The starting design is a nanobody directed at a PAS domain-containing protein from Nocardiaceae. Structures and changes in binding alike are computed from modelled interfaces rather than measured.

Target sequence: MRSDRATTLHDGSGALAFYNSACSNLLGYDSGELALLGSSAVLHPADTEALADATARAYAALDGSADARLRLVHKDGGAVEVDLELSRVQVGDRRYLLVESTPVAPAA

Starting nanobody: QVQLVETGGGLVQPGGSLRLSCTASGFTVSDYPSTWYRQAPGKQRELVAVISPGGNSTNYTDSVRGRFTISRDNTKNMVYLQMNSLKPEDTAVYYCNVVGLGSWGQGTQVTVSS

The predicted pose of the binder on its target:
Amino acid sequence: MRSDRATTLHDGSGALAFYNSACSNLLGYDSGELALLGSSAVLHPADTEALADATARAYAALDGSADARLRLVHKDGGAVEVDLELSRVQVGDRRYLLVESTPVAPAA
Amino acid sequence: QVQLVETGGGLVQPGGSLRLSCTASGFTVSDYPSTWYRQAPGKQRELVAVISPGGNSTNYTDSVRGRFTISRDNTKNMVYLQMNSLKPEDTAVYYCNVVGLGSWGQGTQVTVSS
């Protein structure tokens, strides 16, 4: 069982600055594909407002964090329900949004 | 039934141009990002271009940036790839696709040779 979380880092414009190999495992895209697609390109279109809301909450929160449950789209089809944790982070003199995605286990 | 049909390939000399078209049926391309991939002989299929659902944002692999332009016409449910300044290394079968779609069309052959 893997404990690695799919992780992305976004600059102030929303552009993808970093992603890890767990993103590839979660969504079926290789790293070159993810770099071209960007994380928002794989968001289920019904969840655009949910992501925008969670992002705004993370920027507004005192602790700089927010969460959401929404869906990503796997390369081979199908929605992948995930719990997102969003955090404002400082790397050097620049601010970023850190996004961590955890697959939601199906209910029994 | 979902179907993707790629057209517009052919034989062209280096420095030439081609315009590829992708006709989609059985789904609406405007709901998800659309892509072009290519597969050269003996190589894995690679993503070369992406366009956002609304058409406002595009991205390209470095080897084609500045030479290829992806576009879409949502009223016709079509996606295009304009290829300029073609090089022999662009020789491949080109496939369109849509994020989340689990199937592929037959592709269209592009051959760049003198």
């Amino acid at each position: 069982m893997r404990s690695d979380r799919a992780t992305t880092l976004h600059d102030g414009s929303g552009a993808l600055a970093f992603y890890n190999s767990a993103c590839s495992n979660l969504l079926g895209y290789d790293s070159g594909e993810l770099a071209l697609l960007g994380s928002s390109a794989v968001l289920h279109p019904a969840d655009t407002e949910a992501l925008a809301d969670a992002t705004a909450r993370a920027y507004a929160a005192l602790d700089g964090s927010a969460d959401a449950r929404l869906r990503l789209v796997h390369k081979d089809g199908g929605a992948v329900e995930v719990d997102l944790e969003l955090s404002r982070v400082q790397v050097g003199d620049r601010r970023y949004l850190l996004v961590e995605s955890t697959p939601v286990a199906p209910a029994a | 039934q979902v179907q993707l049909v790629e057209t517009g390939g052919g034989l062209v000399q280096p420095g030439g141009s081609l315009r590829l078209s992708c006709t989609a049926s059985g789904f609406t391309v405007s709901d998800y990002p659309s892509t072009w991939y290519r597969q050269a002989p003996g190589k894995q299929r690679e993503l070369v271009a992406v366009i956002s659902p609304g058409g406002n944002s595009t991205n390209y692999t470095d080897s084609v940036r500045g030479r290829f332009t992806i576009s879409r016409d949502n009223t016709k449910n079509m996606v295009y790839l304009q290829m300029n300044s073609l090089k022999p290394e662009d020789t491949a079968v080109y496939y369109c696709n849509v994020v989340g779609l689990g199937s592929w069309g037959q592709g269209t052959q592009v051959t760049v040779s003198s």

Residues are numbered sequentially along each chain, not by an antibody scheme. The nanobody's framework and CDR2 lie against a helical stretch of the target. Its Tyr37 hydrogen-bonds to target Glu33, Leu47 and Val50 cover target Leu36 and Leu37, and Asn59 hydrogen-bonds to the backbone of Leu36. In CDR1, Tyr32 rests on target Pro45 and Pro33 on target Ala41, while Gly100 in CDR3 forms a backbone hydrogen bond with target Gly77. All substitutions are in the nanobody.

The first variant has tryptophan in place of Asn59 and asparagine in place of Gly100, altering the residues bonded to the target backbone at Leu36 and Gly77. It is classed as affinity-reducing in the prediction. No reliable pose emerges. Tryptophan may be unable to reproduce the Asn59 bond, and a side chain at 100 may obstruct the close approach that glycine allows.

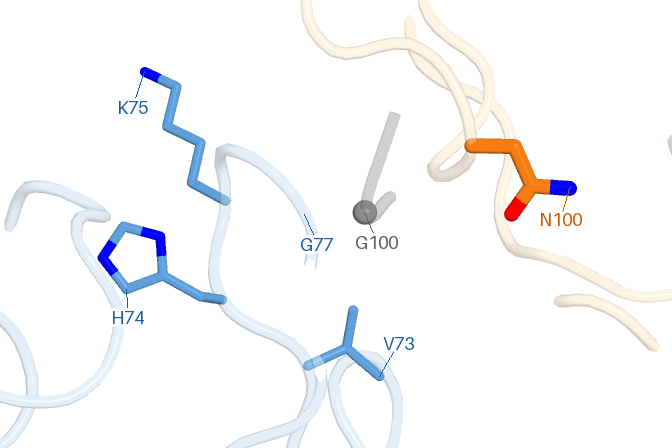
Asparagine in place of Gly100, laid onto the earlier pose near target Val73 and Gly77, with old side chains gray, new ones orange and target residues blue. Each close-up shows one of several predicted models, with close polar atoms joined by dashes; the text goes by what most predictions agree on, which may be fewer bonds.

Next, isoleucine replaces Val50, which lies on target Leu36 and Leu37, and asparagine replaces Gly102, which grazes target Asp76. With these substitutions, predicted affinity slips. The placement of the nanobody becomes uncertain. Isoleucine adds only one carbon, so the fit against the leucines may be snug, although Asn102 could also be responsible.

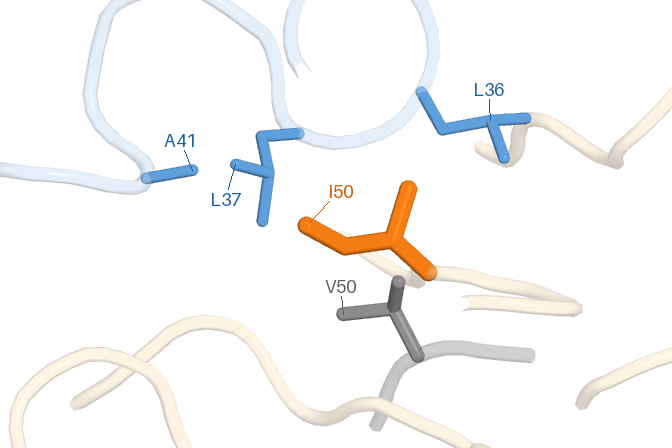
Isoleucine in place of Val50, with target Leu36, Leu37 and Ala41.

Leucine in place of Pro33, the contact with target Ala41, is paired with histidine in place of Asn59, the partner of target Leu36. In silico, affinity declines relative to the starting design. The model finds no convincing pose. Loss of the Asn59 amide is a plausible cause, but cannot be separated from the change in CDR1.

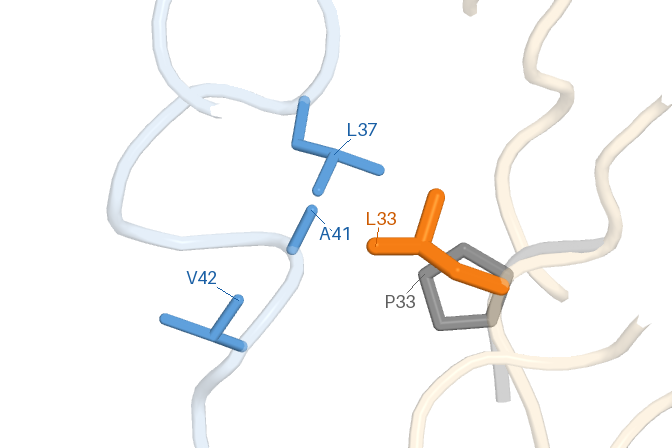
Leucine in place of Pro33, laid onto the earlier pose near target Leu37 and Ala41.

Another variant puts valine in place of Asp31, which only brushes target Pro45, and tyrosine in place of Pro33, beside target Ala41. It is predicted to bind more strongly than the starting design, and both substitutions are carried forward. Val31 now packs against Pro45, Tyr33 spans target Ser40 and Ala41, and the nanobody's Val99 also reaches Ala41. Small helix residues leave room for a broad ring, which may explain the gain.

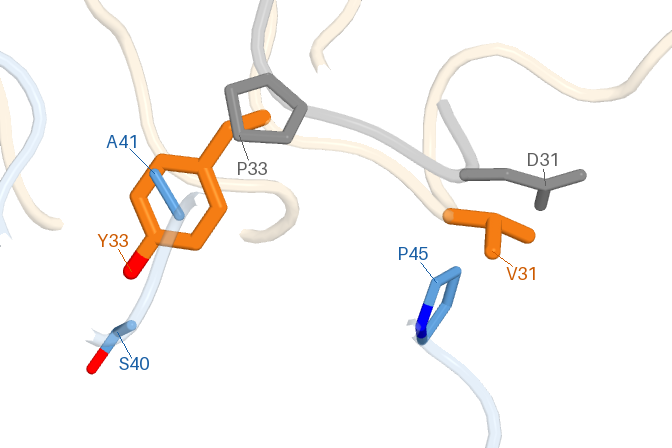
Tyrosine in place of Pro33 and valine in place of Asp31, with target Ser40, Ala41 and Pro45.

Isoleucine again replaces Val50 over the target's leucines, now with leucine in place of Gly102, at the edge of target Lys75, Asp76 and Gly77. Computed binding drops sharply against the best design so far. No dependable pose is found. Ile50 is common to both variants of this kind, which suggests crowding there without isolating it.

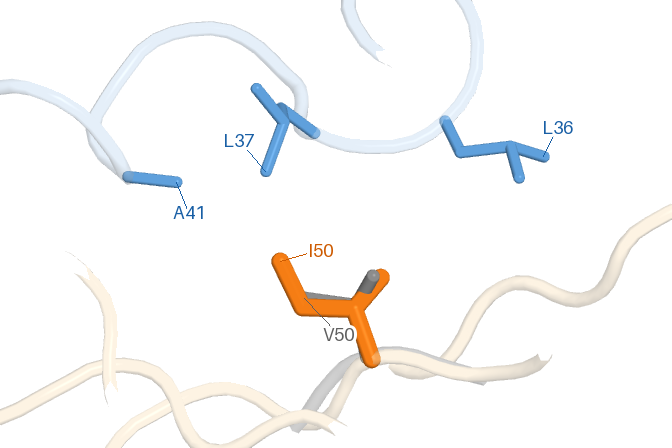
Isoleucine in place of Val50, beside target Leu36, Leu37 and Ala41.

Tyrosine in place of Val50, on target Leu36 and Leu37, comes with glutamate in place of Leu101, which skims target Lys75. The pair seems to diminish predicted affinity greatly. The complex is not modelled with confidence. A ring may be too large for the space valine fills, and any attraction between glutamate and Lys75 evidently does not rescue the variant.

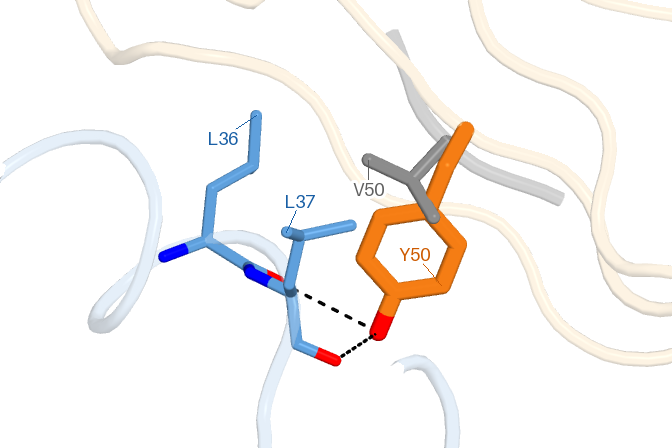
Tyrosine in place of Val50, with target Leu36 and Leu37.

In CDR1, lysine replaces Ser30, which has no regular target contact, and tryptophan replaces Tyr32, which rests on target Pro45. The prediction classes this variant as affinity-enhancing, and it becomes the best design so far. Trp32 keeps Pro45 and extends to target Val73, while Val99 loses its contact with target Ala41. Lys30 remains free of the target, so the larger ring bridging two nonpolar residues is the likelier contributor.

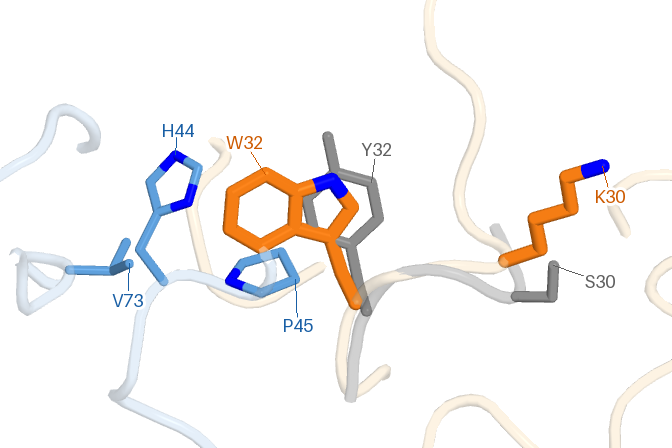
Tryptophan in place of Tyr32 and lysine in place of Ser30, with target His44, Pro45 and Val73.

Leucines then replace both Asn59, bonded to target Leu36, and Gly100, now only lightly touching target Val73, Gly77 and Gly78. With these changes, modelled affinity falls steeply. No credible pose remains. Leucine has no side-chain group to form the hydrogen bond at 59, and it may be too bulky at 100.

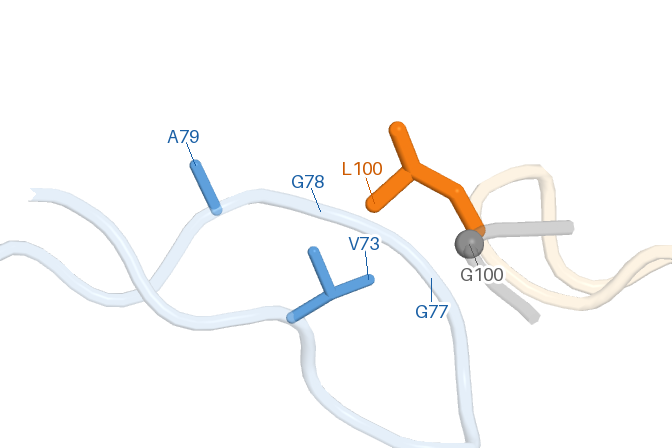
Leucine in place of Gly100, laid onto the earlier pose near target Val73, Gly77 and Gly78.

The next variant has isoleucine in place of Val29, which lacks a steady target contact, and alanine in place of Leu101, which grazes target Lys75 and Gly77. In silico, affinity improves over the best design so far, and both substitutions are kept. Neither new residue touches the target consistently, so the contacts do not explain the gain. An effect on loop shape is possible.

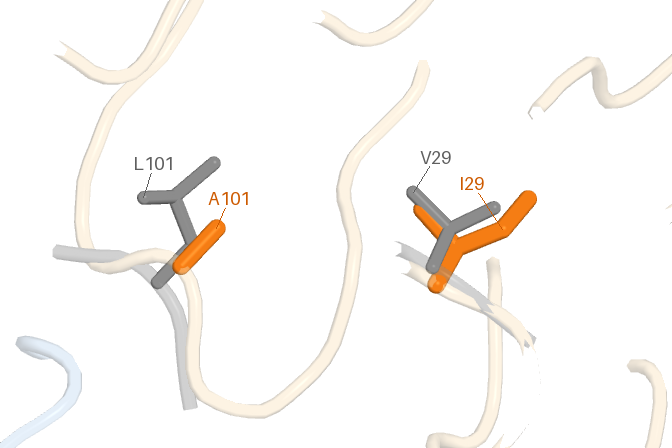
Alanine in place of Leu101 and isoleucine in place of Val29, with no target residue close enough to be drawn.

Leucine replaces Val99, which by now packs against target Val73, and serine replaces Ala101, which sits clear of the target. This variant is expected to bind about as strongly as the best design so far and is not adopted. Leu99 meets target Leu37 and Ala41 instead of Val73, and Ser101 stays clear. One nonpolar contact appears to be traded for another of similar worth.

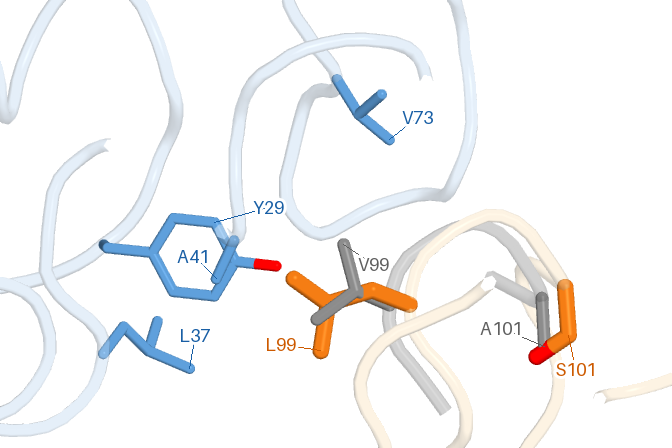
Leucine in place of Val99 and serine in place of Ala101, with target Leu37, Ala41 and Val73.

Asparagine in place of Ser52, a CDR2 residue without a stable contact, accompanies lysine in place of Gly102, beside target Lys75, Asp76 and Gly77. Predicted binding stays level, and neither is kept. Asn52 does not engage the target. Lys102 lies against Gly77 with no salt bridge to Asp76, suggesting that this edge accepts a long side chain without rewarding it.

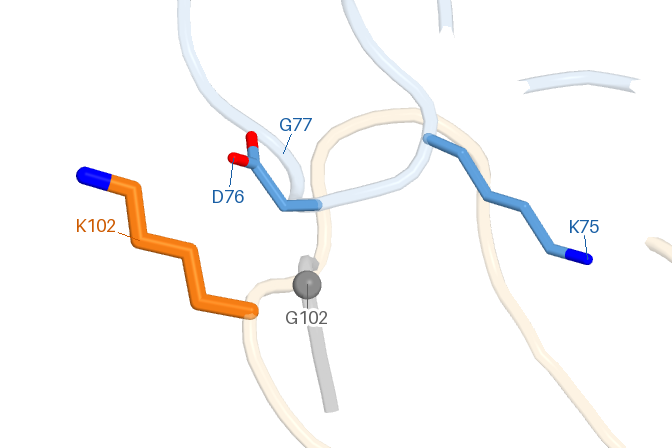
Lysine in place of Gly102, with target Lys75, Asp76 and Gly77.

Glutamine replaces Tyr33, which covers target Ser40 and Ala41, and asparagine replaces Gly100, close to target Val73 and Gly77. Together they appear to diminish computed affinity severely. The pose is no longer well defined. Glutamine lacks the flat packing surface of tyrosine, but Asn100 also featured in an earlier loss and may share the blame.

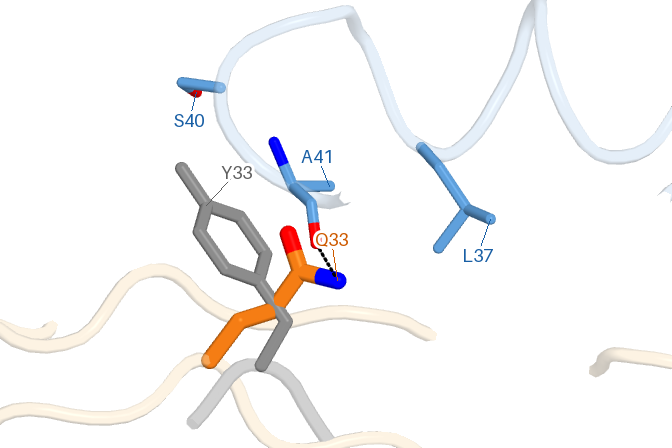
Glutamine in place of Tyr33, with target Leu37, Ser40 and Ala41.

Aspartate in place of Asn59, at target Leu36, is combined with threonine in place of Gly100, near target Val73 and Gly77. The predicted classification is strongly affinity-reducing. The model cannot place this variant reliably. Aspartate matches asparagine in size but cannot donate a hydrogen bond to a backbone carbonyl, and branched threonine may crowd the target strand.

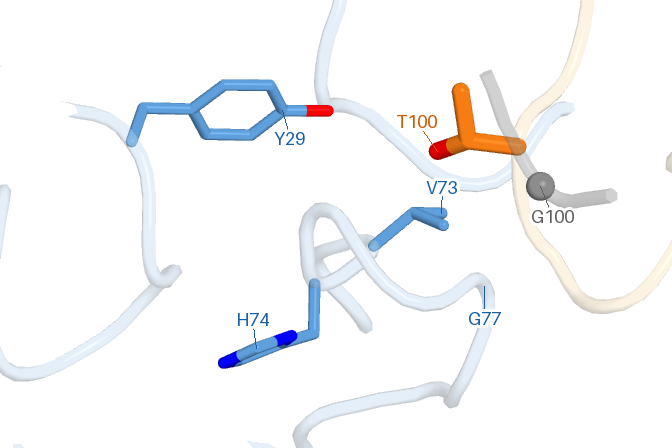
Threonine in place of Gly100, with target Val73, His74 and Gly77.

Aspartate returns in place of Val31, on target Pro45, with serine in place of Gly102, alongside target Lys75, Asp76 and Gly77. Here predicted affinity is preserved, and the best design so far is retained. Asp31 also packs against Pro45, and Ser102 just brushes Asp76. Valine thus seems dispensable, which points to Tyr33 as the likelier source of their earlier joint gain.

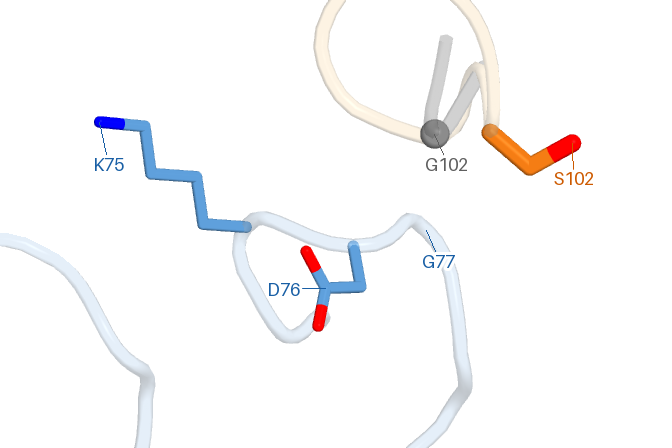
Serine in place of Gly102, with target Lys75, Asp76 and Gly77.

Methionine replaces Tyr33, over target Ser40 and Ala41, while tyrosine replaces Gly102 at the margin of the site. In silico, affinity declines markedly relative to the best design so far. Met33 holds Ala41 but loses Ser40, and Tyr102 settles against target Asp76 and Gly77. Reduced coverage of the helix may be the cost, though a bulky ring at 102 could contribute.

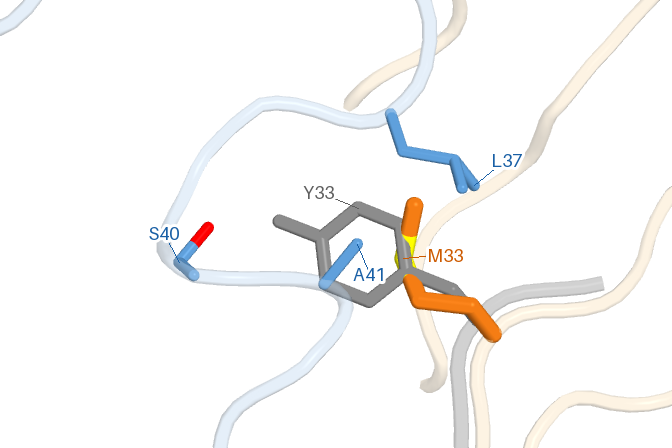
Methionine in place of Tyr33, with target Leu37, Ser40 and Ala41.

Valine in place of Tyr33, on target Ser40 and Ala41, is paired with leucine in place of Gly100, by target Val73 and Gly77. The variant is predicted to bind far less strongly than the best design so far. It yields no trustworthy pose. Valine is probably too short to cover what the ring does, and leucine again puts bulk where glycine has none.

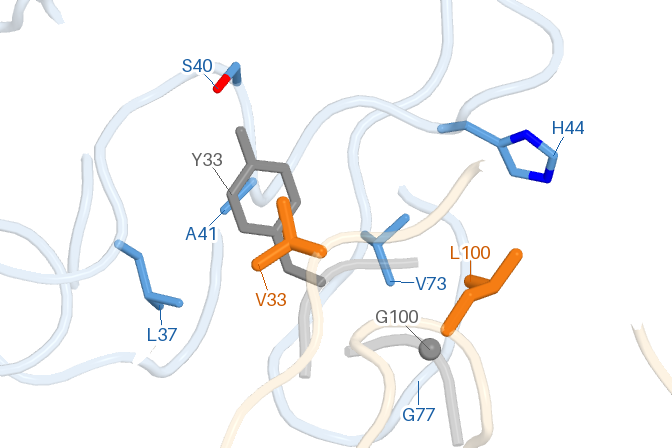
Valine in place of Tyr33 and leucine in place of Gly100, with target Ser40, Ala41, Val73 and Gly77.

Isoleucine replaces Val31, against target Pro45, and glycine replaces Tyr33, against target Ser40 and Ala41. Modelled binding drops substantially. No clear pose is obtained. Since position 31 accepts residues as different as valine and aspartate, removal of the Tyr33 side chain is the more probable cause.

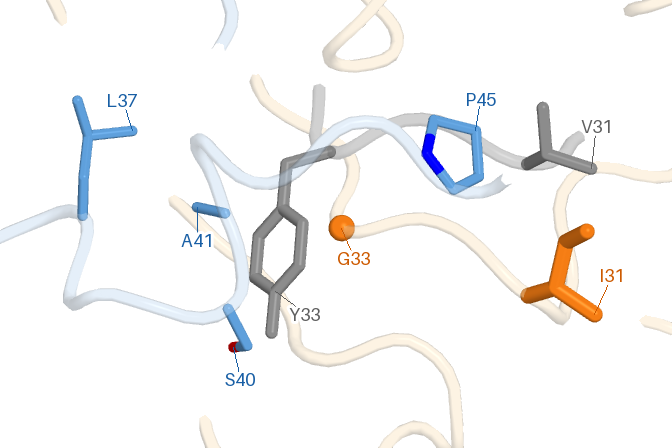
Glycine in place of Tyr33 and isoleucine in place of Val31, with target Ser40, Ala41 and Pro45.

Tyrosine in place of Val31, on target Pro45, comes with isoleucine in place of Val99, on target Val73. The pair seems to leave predicted affinity intact and is not carried forward. Tyr31 keeps the Pro45 contact, Ile99 reaches target Leu37 and Ala41 as well as Val73, and the nanobody's Trp32 gains target His44. The added contacts bring no evident benefit.

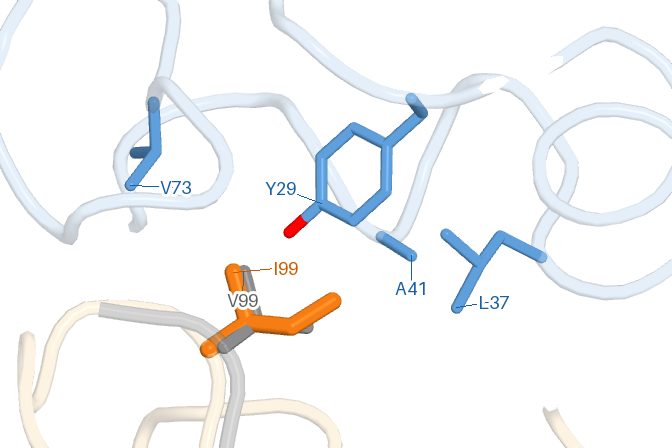
Isoleucine in place of Val99, with target Leu37, Ala41 and Val73.

The best design overall carries Ile29, Lys30, Val31, Trp32, Tyr33 and Ala101. It is predicted to bind far better than the starting design, with moderate confidence in the modelled interface.

Final nanobody: QVQLVETGGGLVQPGGSLRLSCTASGFTIKVWYSTWYRQAPGKQRELVAVISPGGNSTNYTDSVRGRFTISRDNTKNMVYLQMNSLKPEDTAVYYCNVVGAGSWGQGTQVTVSS

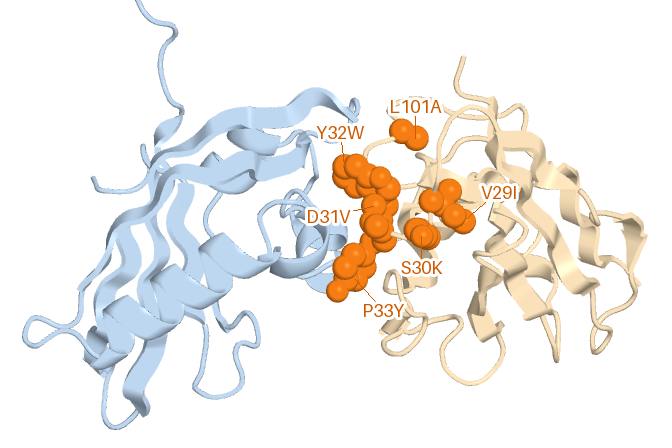
The final complex, with the target pale blue, the nanobody pale orange and side chains that differ from the start as orange spheres.

For this target, the predictions favor aromatic rings in CDR1: tryptophan at 32 to bridge target Pro45 and Val73, and tyrosine at 33 to cover target Ser40 and Ala41. They favor keeping the nanobody's original hold on the helical stretch, with Tyr37 bonded to target Glu33, Leu47 and a compact Val50 on target Leu36 and Leu37, and Asn59 bonded to the Leu36 backbone. Tyr37 and Leu47 are never varied, so their value is inferred from contacts alone.

Position 99 accepts valine, leucine or isoleucine, position 31 tolerates varied chemistry, 101 can be small, and 102 takes glycine, serine or lysine. The changes to avoid are enlarging Val50, replacing Asn59, adding a side chain at Gly100 and removing the ring at 33. Every variant with one of these changes is predicted to bind more weakly, although each also carries a second substitution.